# Reshaping a minibinder against a Nostocaceae DUF3122 protein

The surface in question belongs to a DUF3122 domain-containing protein from Nostocaceae. Its strands display arginines and glutamines among hydrophobic side chains, bordered by proline-containing loops. A 71-residue minibinder covers this patch, mainly with strands of its own.

Target sequence: MQLEDTPEEILYRSQEKLNDELGNYWQVILFKRVNSNSNKISSINLRLVGFPGSQELPHPLPLKITTDTGKVLTAPDIFLDEAPAPTIAQYNFKDVLPQLSTQELLIGIPVGKQHFINLSIPKYVVQEWQEIALKS

Starting binder: MDILKNLSKFENAEYWLISDTDDELIFYIELTFKGRRYDFVLKYNKKKKTKTLINLDDDNVKITEEVLSLI

Folding the sequences together gives this model.
């Protein structure tokens, strides 16, 4: 890499290996990118990387998020047509993240238009996401 | 397999097999290259014995080609 300038974006990352309700493993990765010059948020995305045995994911379909208070949110699918692999998905969390508390939450992984596989996000992971949300 | 041996040369590399079909292996790869952390998808075609590397962080073709040449 040719490095004549400092990086223009700062990356904050949370990565946890979690099980869905069927017992399949996923890497659950939150990425926050901040422009170094303006300190403005460029993106906040959640990436799911399924291990062997995980469901193949159709695109585009939104992610469902149910908070501890029962509020239902949706995150738009980043992959409008095709993902890099059948068990990889990525969702735009820029609007969702500020609406979360620090409590456990449930994500509904869309495996069809009306079919979801639930994955529980433990409190300690949500707390890590909230710490990232406060960073500039 | 040479892919796994070459990945171990990156001391901070982490990789996971995410698909193993009759025709293809797919790995998710996280590594540090030239001071930056990258996430890649590596696809190995079992029949043609060819590799394709997809950079998930940006579209820097030069970096992707350099990393591919090392794995």
């Amino acid at each position: 890499m040719q490095l004549e300038d400092t990086p223009e974006e700062i990356l904050y990352r949370s990565q946890e290996k979690l099980n869905d309700e069927l017992g399949n493993y996923w890497q659950v990765i939150l990425f926050k990118r901040v422009n170094s010059n303006s300190n403005k948020i460029s993106s906040i995305n959640l990436r799911l990387v399924g291990f062997p045995g995980s469901q193949e994911l159709p695109h585009p379909l939104p992610l469902k998020i149910t908070t501890d208070t029962g509020k239902v949110l949706t995150a738009p699918d980043i992959f409008l047509d095709e993902a890099p692999a059948p068990t990889i998905a990525q969702y735009n969390f820029k609007d969702v993240l500020p609406q979360l508390s620090t409590q456990e939450l449930l994500i509904g992984i869309p495996v069809g238009k009306q079919h979801f596989i639930n994955l529980s996000i433990p409190k300690y992971v949500v707390q890590e996401w909230q710490e990232i949300a406060l960073k500039s | 397999m040479d892919i796994l041996k070459n990945l171990s040369k990156f001391e901070n590399a982490e990789y996971w097999l995410i698909s193993d079909t009759d025709d293809e292996l797919i790995f998710y790869i996280e590594l540090t290259f030239k001071g930056r952390r990258y996430d890649f998808v590596l696809k190995y075609n079992k029949k043609k014995k060819t590799k394709t590397l997809i950079n998930l962080d940006d579209d820097n073709v030069k970096i992707t080609e350099e990393v591919l040449s090392l794995i």

Every structure and binding outcome here is computed, and none has been measured. Each step makes substitutions in the binder and is compared with the reference, the best design up to that point.

## Step 1: Tyr28Trp

Binder Tyr28, on the second strand, hydrogen-bonds to target Arg47 and rests against Arg47, Val49 and Ile88. Putting tryptophan there is predicted to impair binding severely. No reliable bound arrangement emerges, so the starting design remains the reference. The larger ring lacks tyrosine's hydroxyl and may fit this partly polar, partly greasy spot badly.

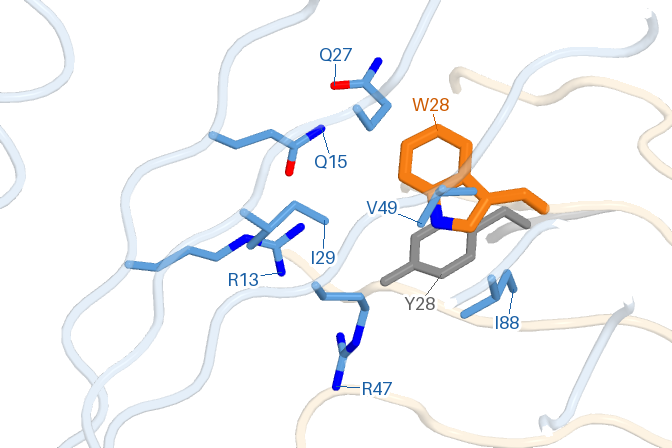
Tyr28Trp near target Arg47, Val49 and Ile88, with the old side chain gray, the new one orange and target residues blue. Each close-up shows one of several predicted models, with close polar atoms joined by dashes; a bond that most other predictions lack is treated as absent in the text.

## Step 2: Tyr28Val, Glu30Lys, Ile63Ala

Tyr28 changes along with Glu30, which forms a salt bridge to target Arg13, and Ile63, a helix residue with no steady target contact. This variant is a far poorer predicted binder, with an uncertain placement. Valine cannot match tyrosine's reach, and lysine would bring positive charge toward Arg13, but the individual effects cannot be separated.

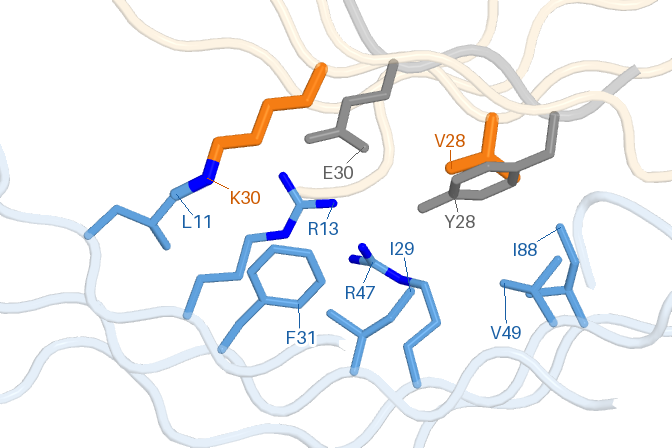
Tyr28Val and Glu30Lys with target Arg13, Arg47, Val49 and Ile88.

## Step 3: Trp16Tyr, Tyr38Ile, Ile63Val

On the first strand, binder Trp16 leans on target Gln27 and Phe51, while Tyr38 and Ile63 have no lasting hold on the target. The trio is predicted to diminish binding sharply and leaves no dependable complex to inspect. The cause could lie at the interface or in the binder's own fold.

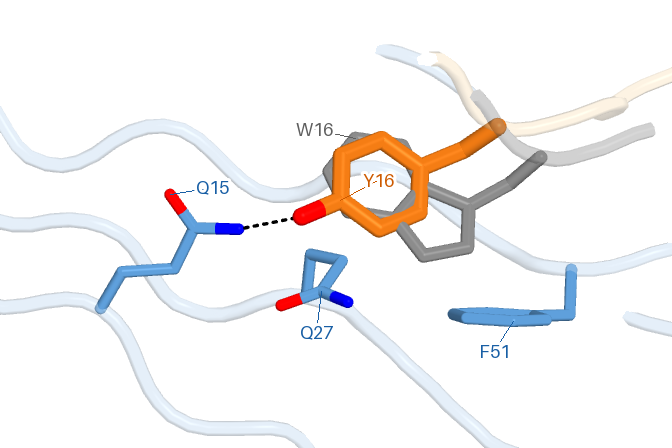
Trp16Tyr with target Gln15, Gln27 and Phe51.

## Step 4: Leu17Gly, Ile18Met, Leu56Tyr

Binder Leu17 grazes target Pro52, and Ile18 meets Ile88. Leu56, in a loop, lies against target Arg47 and Pro84, and its backbone hydrogen-bonds to Arg47. The result is expected to be a much weaker binder, and its position is unresolved. Glycine may loosen the strand, or either new hydrophobic side chain may be the wrong shape.

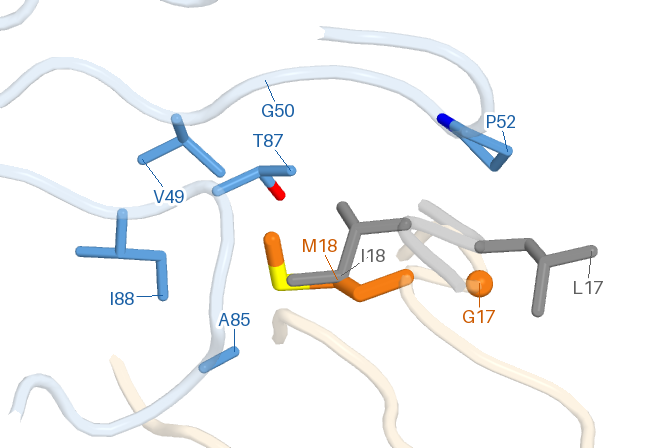
Ile18Met and Leu17Gly with target Val49, Pro52 and Ile88.

## Step 5: Ile26Lys, Glu30Leu, Arg36Lys

Binder Ile26 touches target Ala85, Glu30 pairs with Arg13, and Arg36 has no steady partner. Together these substitutions are predicted to impair binding heavily, with no convincing docked structure. Putting charge at a hydrophobic contact and removing a salt bridge are both plausible causes.

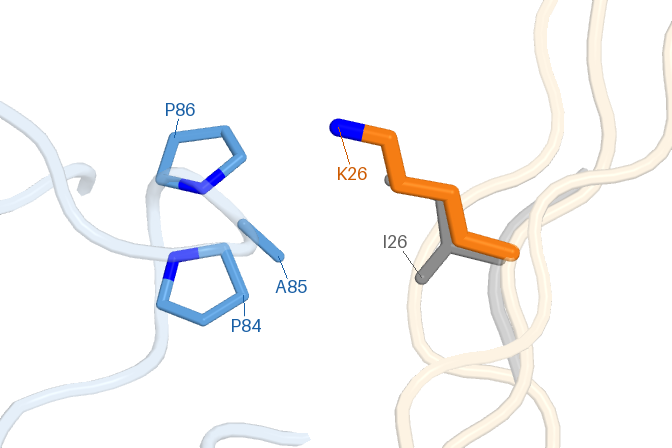
Ile26Lys beside target Pro84, Ala85 and Pro86.

## Step 6: Leu56Asp

Binder Leu56, nestled against target Arg47 and Pro84, changes alone. With aspartate, the design is a far poorer predicted binder and cannot be placed reliably. An acid near arginine might sound attractive, but leucine's nonpolar contact with the proline ring and the arginine side chain probably matters more.

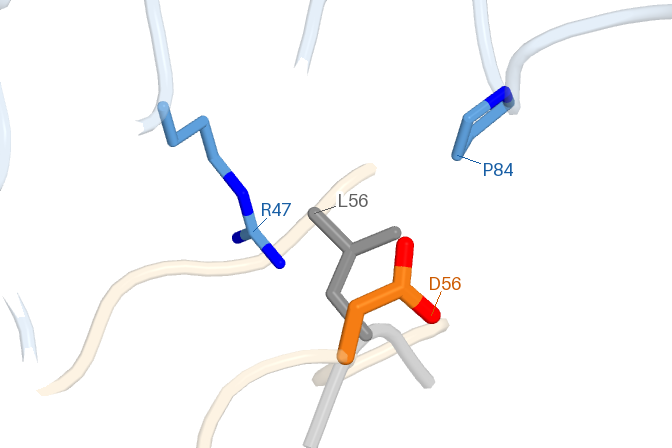
Leu56Asp with target Arg47 and Pro84.

## Step 7: Ser19Tyr

Binder Ser19, on the first strand, makes no consistent contact with the target. Tyrosine here is predicted to boost binding, and this design becomes the reference. Tyr19 hydrogen-bonds to target Glu56 and lies against Glu56 and Pro86. Its length likely lets it reach loops that serine cannot, offering a ring to the proline and a hydroxyl to the acid.

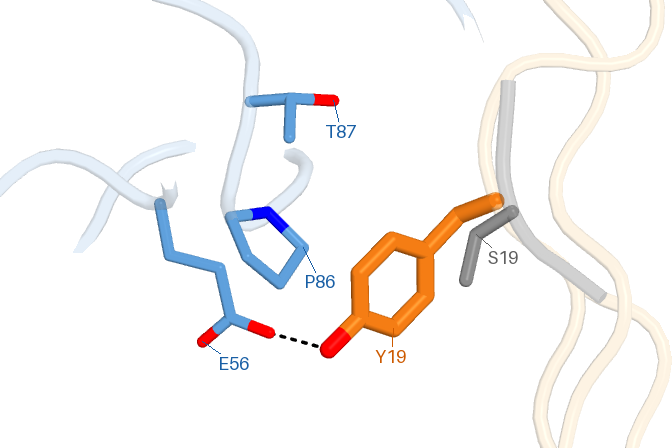
Ser19Tyr with target Glu56, Pro86 and Thr87.

## Step 8: Arg36Glu

In the reference, binder Arg36 on the third strand sits near target Arg33, a like charge. Reversing its charge is predicted to diminish binding greatly. Glu36 finds no steady target partner. The like-charge pairing is gone, so the contacts do not explain the loss.

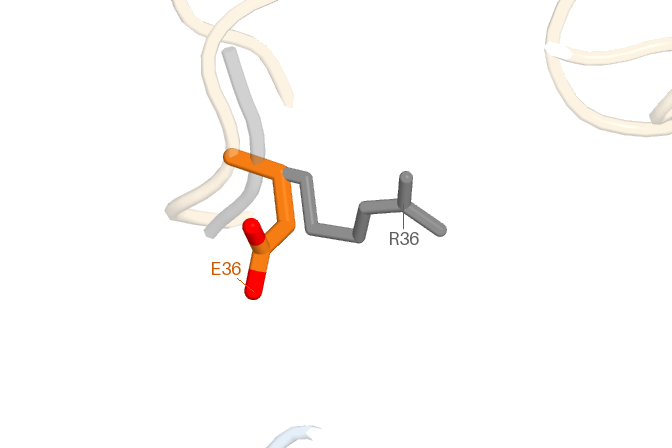
Arg36Glu, with no target residue close enough to be drawn.

## Step 9: Trp16Ser, Glu30Gln, Arg37Phe

Binder Trp16 rests on target Gln27 and Phe51, Glu30 has its Arg13 salt bridge and a hydrogen bond to Gln15, and Arg37 lacks a steady contact. Predicted binding is about unchanged, so the reference stays.

Ser16 hydrogen-bonds to target Gln27, Gln30 keeps the Gln15 bond but loses the salt bridge, and Phe37 settles against target Leu11, Arg13 and Phe31. Binder Ile18 and Tyr28 also shift their contacts. Gains and losses may cancel.

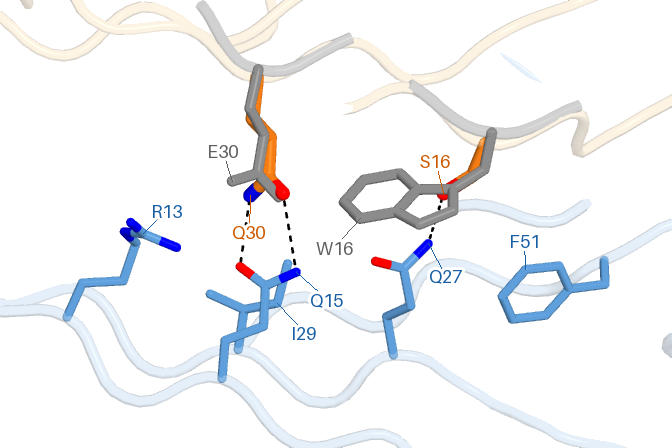
Trp16Ser and Glu30Gln with target Arg13, Gln15, Gln27 and Phe51.

## Step 10: Lys48Thr

Lys48 sits in a binder loop without any steady target contact. The threonine variant is expected to be a weaker binder and is dropped. Thr48 does not engage the target either, leaving no direct explanation at the interface.

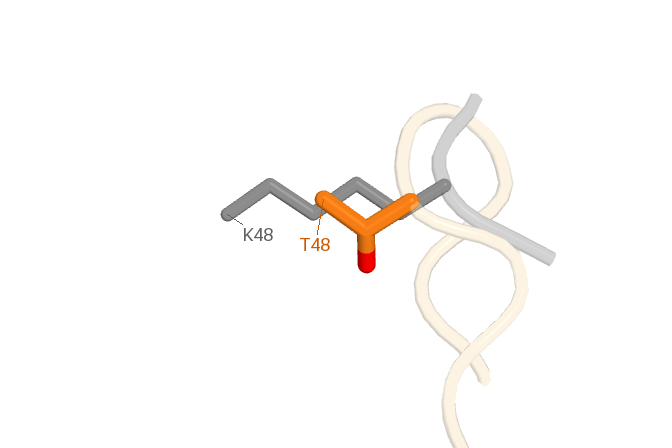
Lys48Thr, with no target residue near enough to show.

## Step 11: Ile18Leu, Tyr28Arg, Ile54Leu

Binder Ile18 contacts target Val49 and Ile88, Tyr28 shares those partners and bonds to Arg47, and Ile54 touches Pro84. This combination is a much poorer predicted binder, with no trustworthy bound structure. An arginine facing target Arg47 is a natural suspect, though either leucine could contribute.

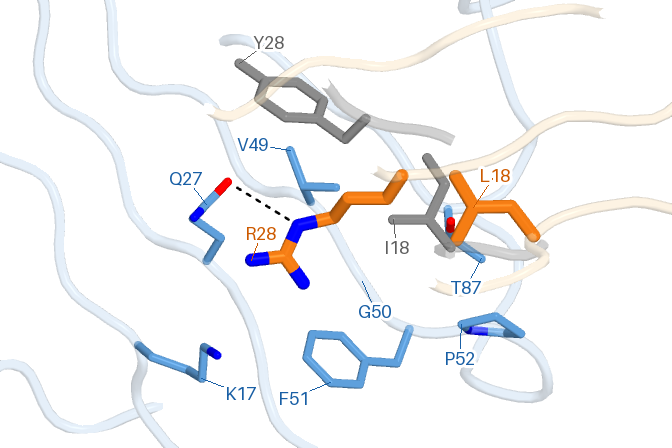
Ile18Leu and Tyr28Arg with target Gln27, Val49, Phe51 and Pro52.

## Step 12: Phe27Tyr, Arg37Phe, Ile63Thr

None of binder Phe27, Arg37 and Ile63 steadily touches the target. Replacing them leaves predicted binding essentially level, and the reference is kept. Phe37 lies against target Arg13, while Tyr27 and Thr63 stay uninvolved. The added contact may be too modest to matter, or may be offset by the other substitutions.

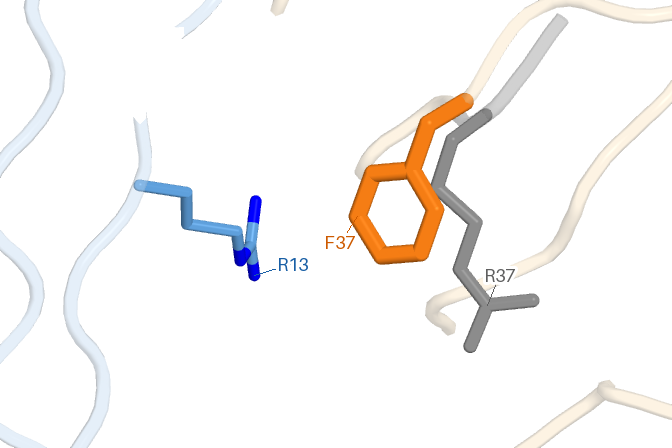
Arg37Phe beside target Arg13.

## Step 13: Tyr19Asp

Binder Tyr19 spans target Glu56 and Pro86, hydrogen-bonding to the former. Aspartate is predicted to impair binding severely. Asp19 only brushes Pro86, and binder Ile18 loses touch with target Val49. Like serine, aspartate is probably too short, and it also brings negative charge toward Glu56.

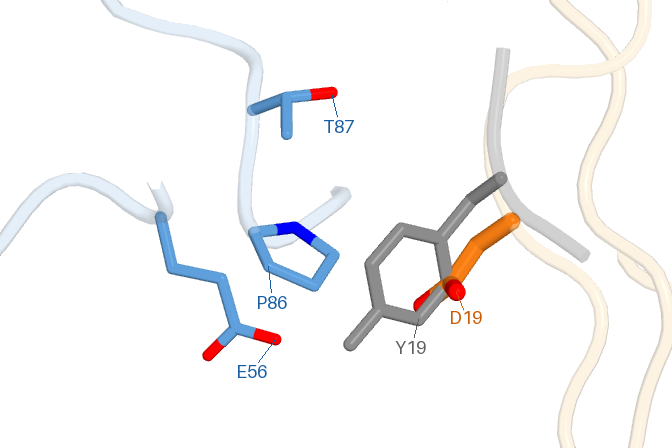
Tyr19Asp with target Glu56, Pro86 and Thr87.

## Step 14: Ile18Leu, Ile26Met, Asp39Gln

Binder Ile18 sits against target Val49 and Ile88, and Ile26 against Ala85. Asp39, on the third strand, forms salt bridges with target Arg13 and Arg47 and touches Phe31. The variant is expected to be a far weaker binder.

Met26 keeps the Ala85 contact, but Leu18 only skims the target, and Tyr19 no longer lies against Glu56. Gln39 still touches Phe31 and hydrogen-bonds to Arg47, without the salt bridges. Lost charge pairing and a looser fit probably both contribute.

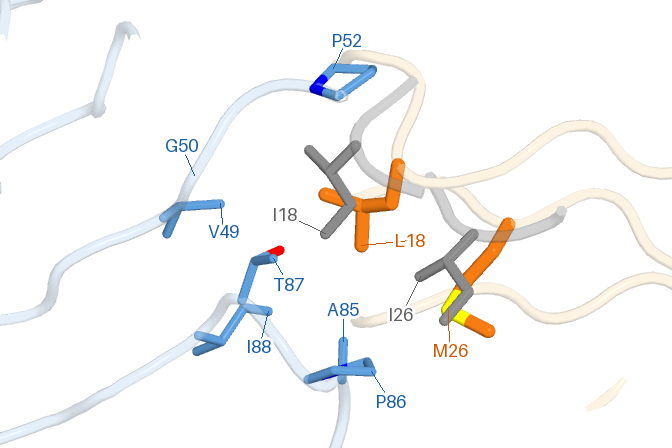
Ile18Leu and Ile26Met with target Val49, Ala85 and Ile88.

## Step 15: Trp16Ser, Arg37Phe, Asn55Leu

Binder Trp16 contacts target Gln27 and Phe51, whereas Arg37 and Asn55 have no regular partners. These substitutions are predicted to improve binding, and all three enter the new reference.

Ser16 hydrogen-bonds to target Gln27, Phe37 covers Leu11 and Arg13, and Leu55 makes no steady contact. Elsewhere, binder Ile18 gains a backbone hydrogen bond to target Thr87, Tyr28 reaches Ile29, and Asp57 meets Phe31. A smaller residue at 16 may let the binder settle closer. Step 9 also had Ser16 and Phe37, so keeping Glu30 or adding Leu55 could make the difference, but neither is isolated.

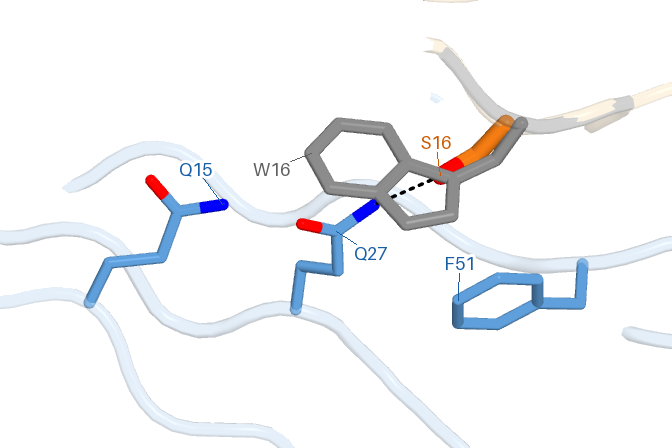
Trp16Ser with target Gln15, Gln27 and Phe51.

## Step 16: Leu17Glu

Binder Leu17 rests against target Pro52. Glutamate is predicted neither to boost nor to diminish binding appreciably, so leucine stays. Glu17 keeps the Pro52 contact, suggesting that the nonpolar stem of its side chain is enough.

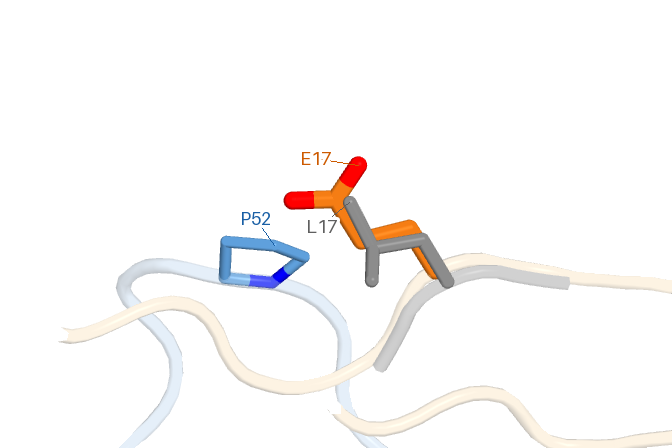
Leu17Glu beside target Pro52.

## Step 17: Ser16Tyr, Tyr19Asn, Arg36Trp

Binder Ser16 hydrogen-bonds to target Gln27, Tyr19 engages Glu56 and Pro86, and Arg36 now has no steady contact. This design is a far poorer predicted binder and is set aside.

Tyr16 touches target Phe51 and Trp36 reaches Pro7, but Asn19 merely grazes Pro52. The contacts of binder Leu17 with target Pro52, Ile18 with Thr87 and Asp57 with Phe31 disappear. Losing Tyr19 is a likely contributor, given step 13, though the other substitutions may share the blame.

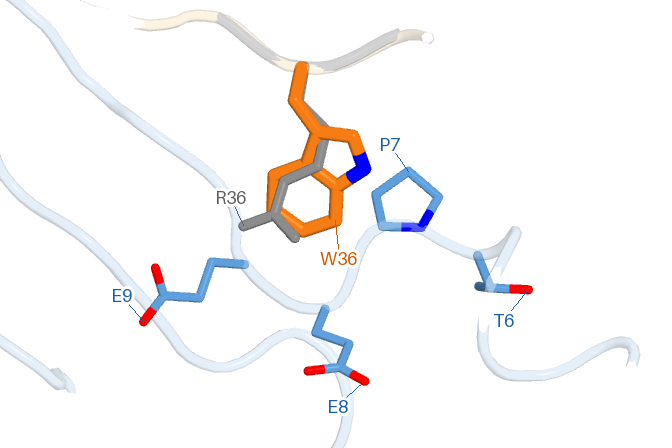
Arg36Trp with target Thr6, Pro7, Glu8 and Glu9.

## The resulting design

The best design comes from step 15 and carries Trp16Ser, Ser19Tyr, Arg37Phe and Asn55Leu. It is expected to be a much stronger binder than the starting design, and its interface is predicted with confidence.

Final binder: MDILKNLSKFENAEYSLIYDTDDELIFYIELTFKGRFYDFVLKYNKKKKTKTLILLDDDNVKITEEVLSLI

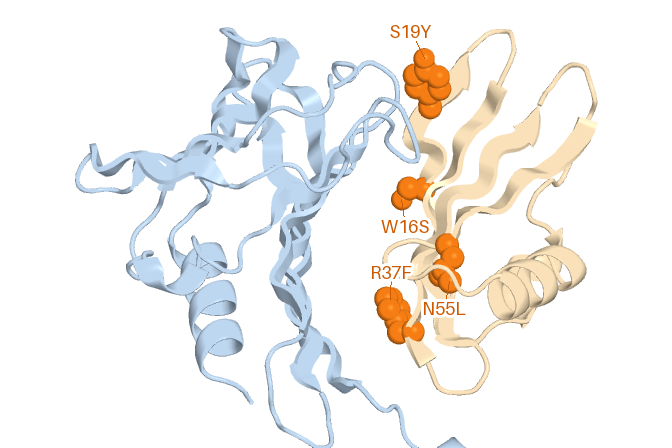
The final complex, with the target pale blue, the binder pale orange and side chains that differ from the start as orange spheres.

## What this target wants

The predictions favor acidic binder residues facing the target's arginines: Glu30 toward Arg13, Asp39 toward Arg13 and Arg47, and Asp57 toward Arg33 and Arg47. They also favor tyrosine where a ring and a hydrogen bond can work together, at 19 against target Glu56 and Pro86 and at 28 against Arg47, Val49 and Ile88.

Aliphatic side chains fill out the modelled interface, with binder Ile18 on target Val49 and Ile88, Ile26 on Ala85, and Val41 and Leu56 on Pro84, whose backbone also bonds to binder Lys43. Ser16, Phe37 and Leu55 are favored as a group, and position 17 accepts leucine or glutamate.

Single substitutions argue against tryptophan at 28 and aspartate at 19 or 56, while combined ones suggest caution in changing Ile18 or neutralizing Asp39. Arg36 and Lys48 are also best kept, since Arg36Glu and Lys48Thr each diminish predicted binding for reasons the contacts do not reveal.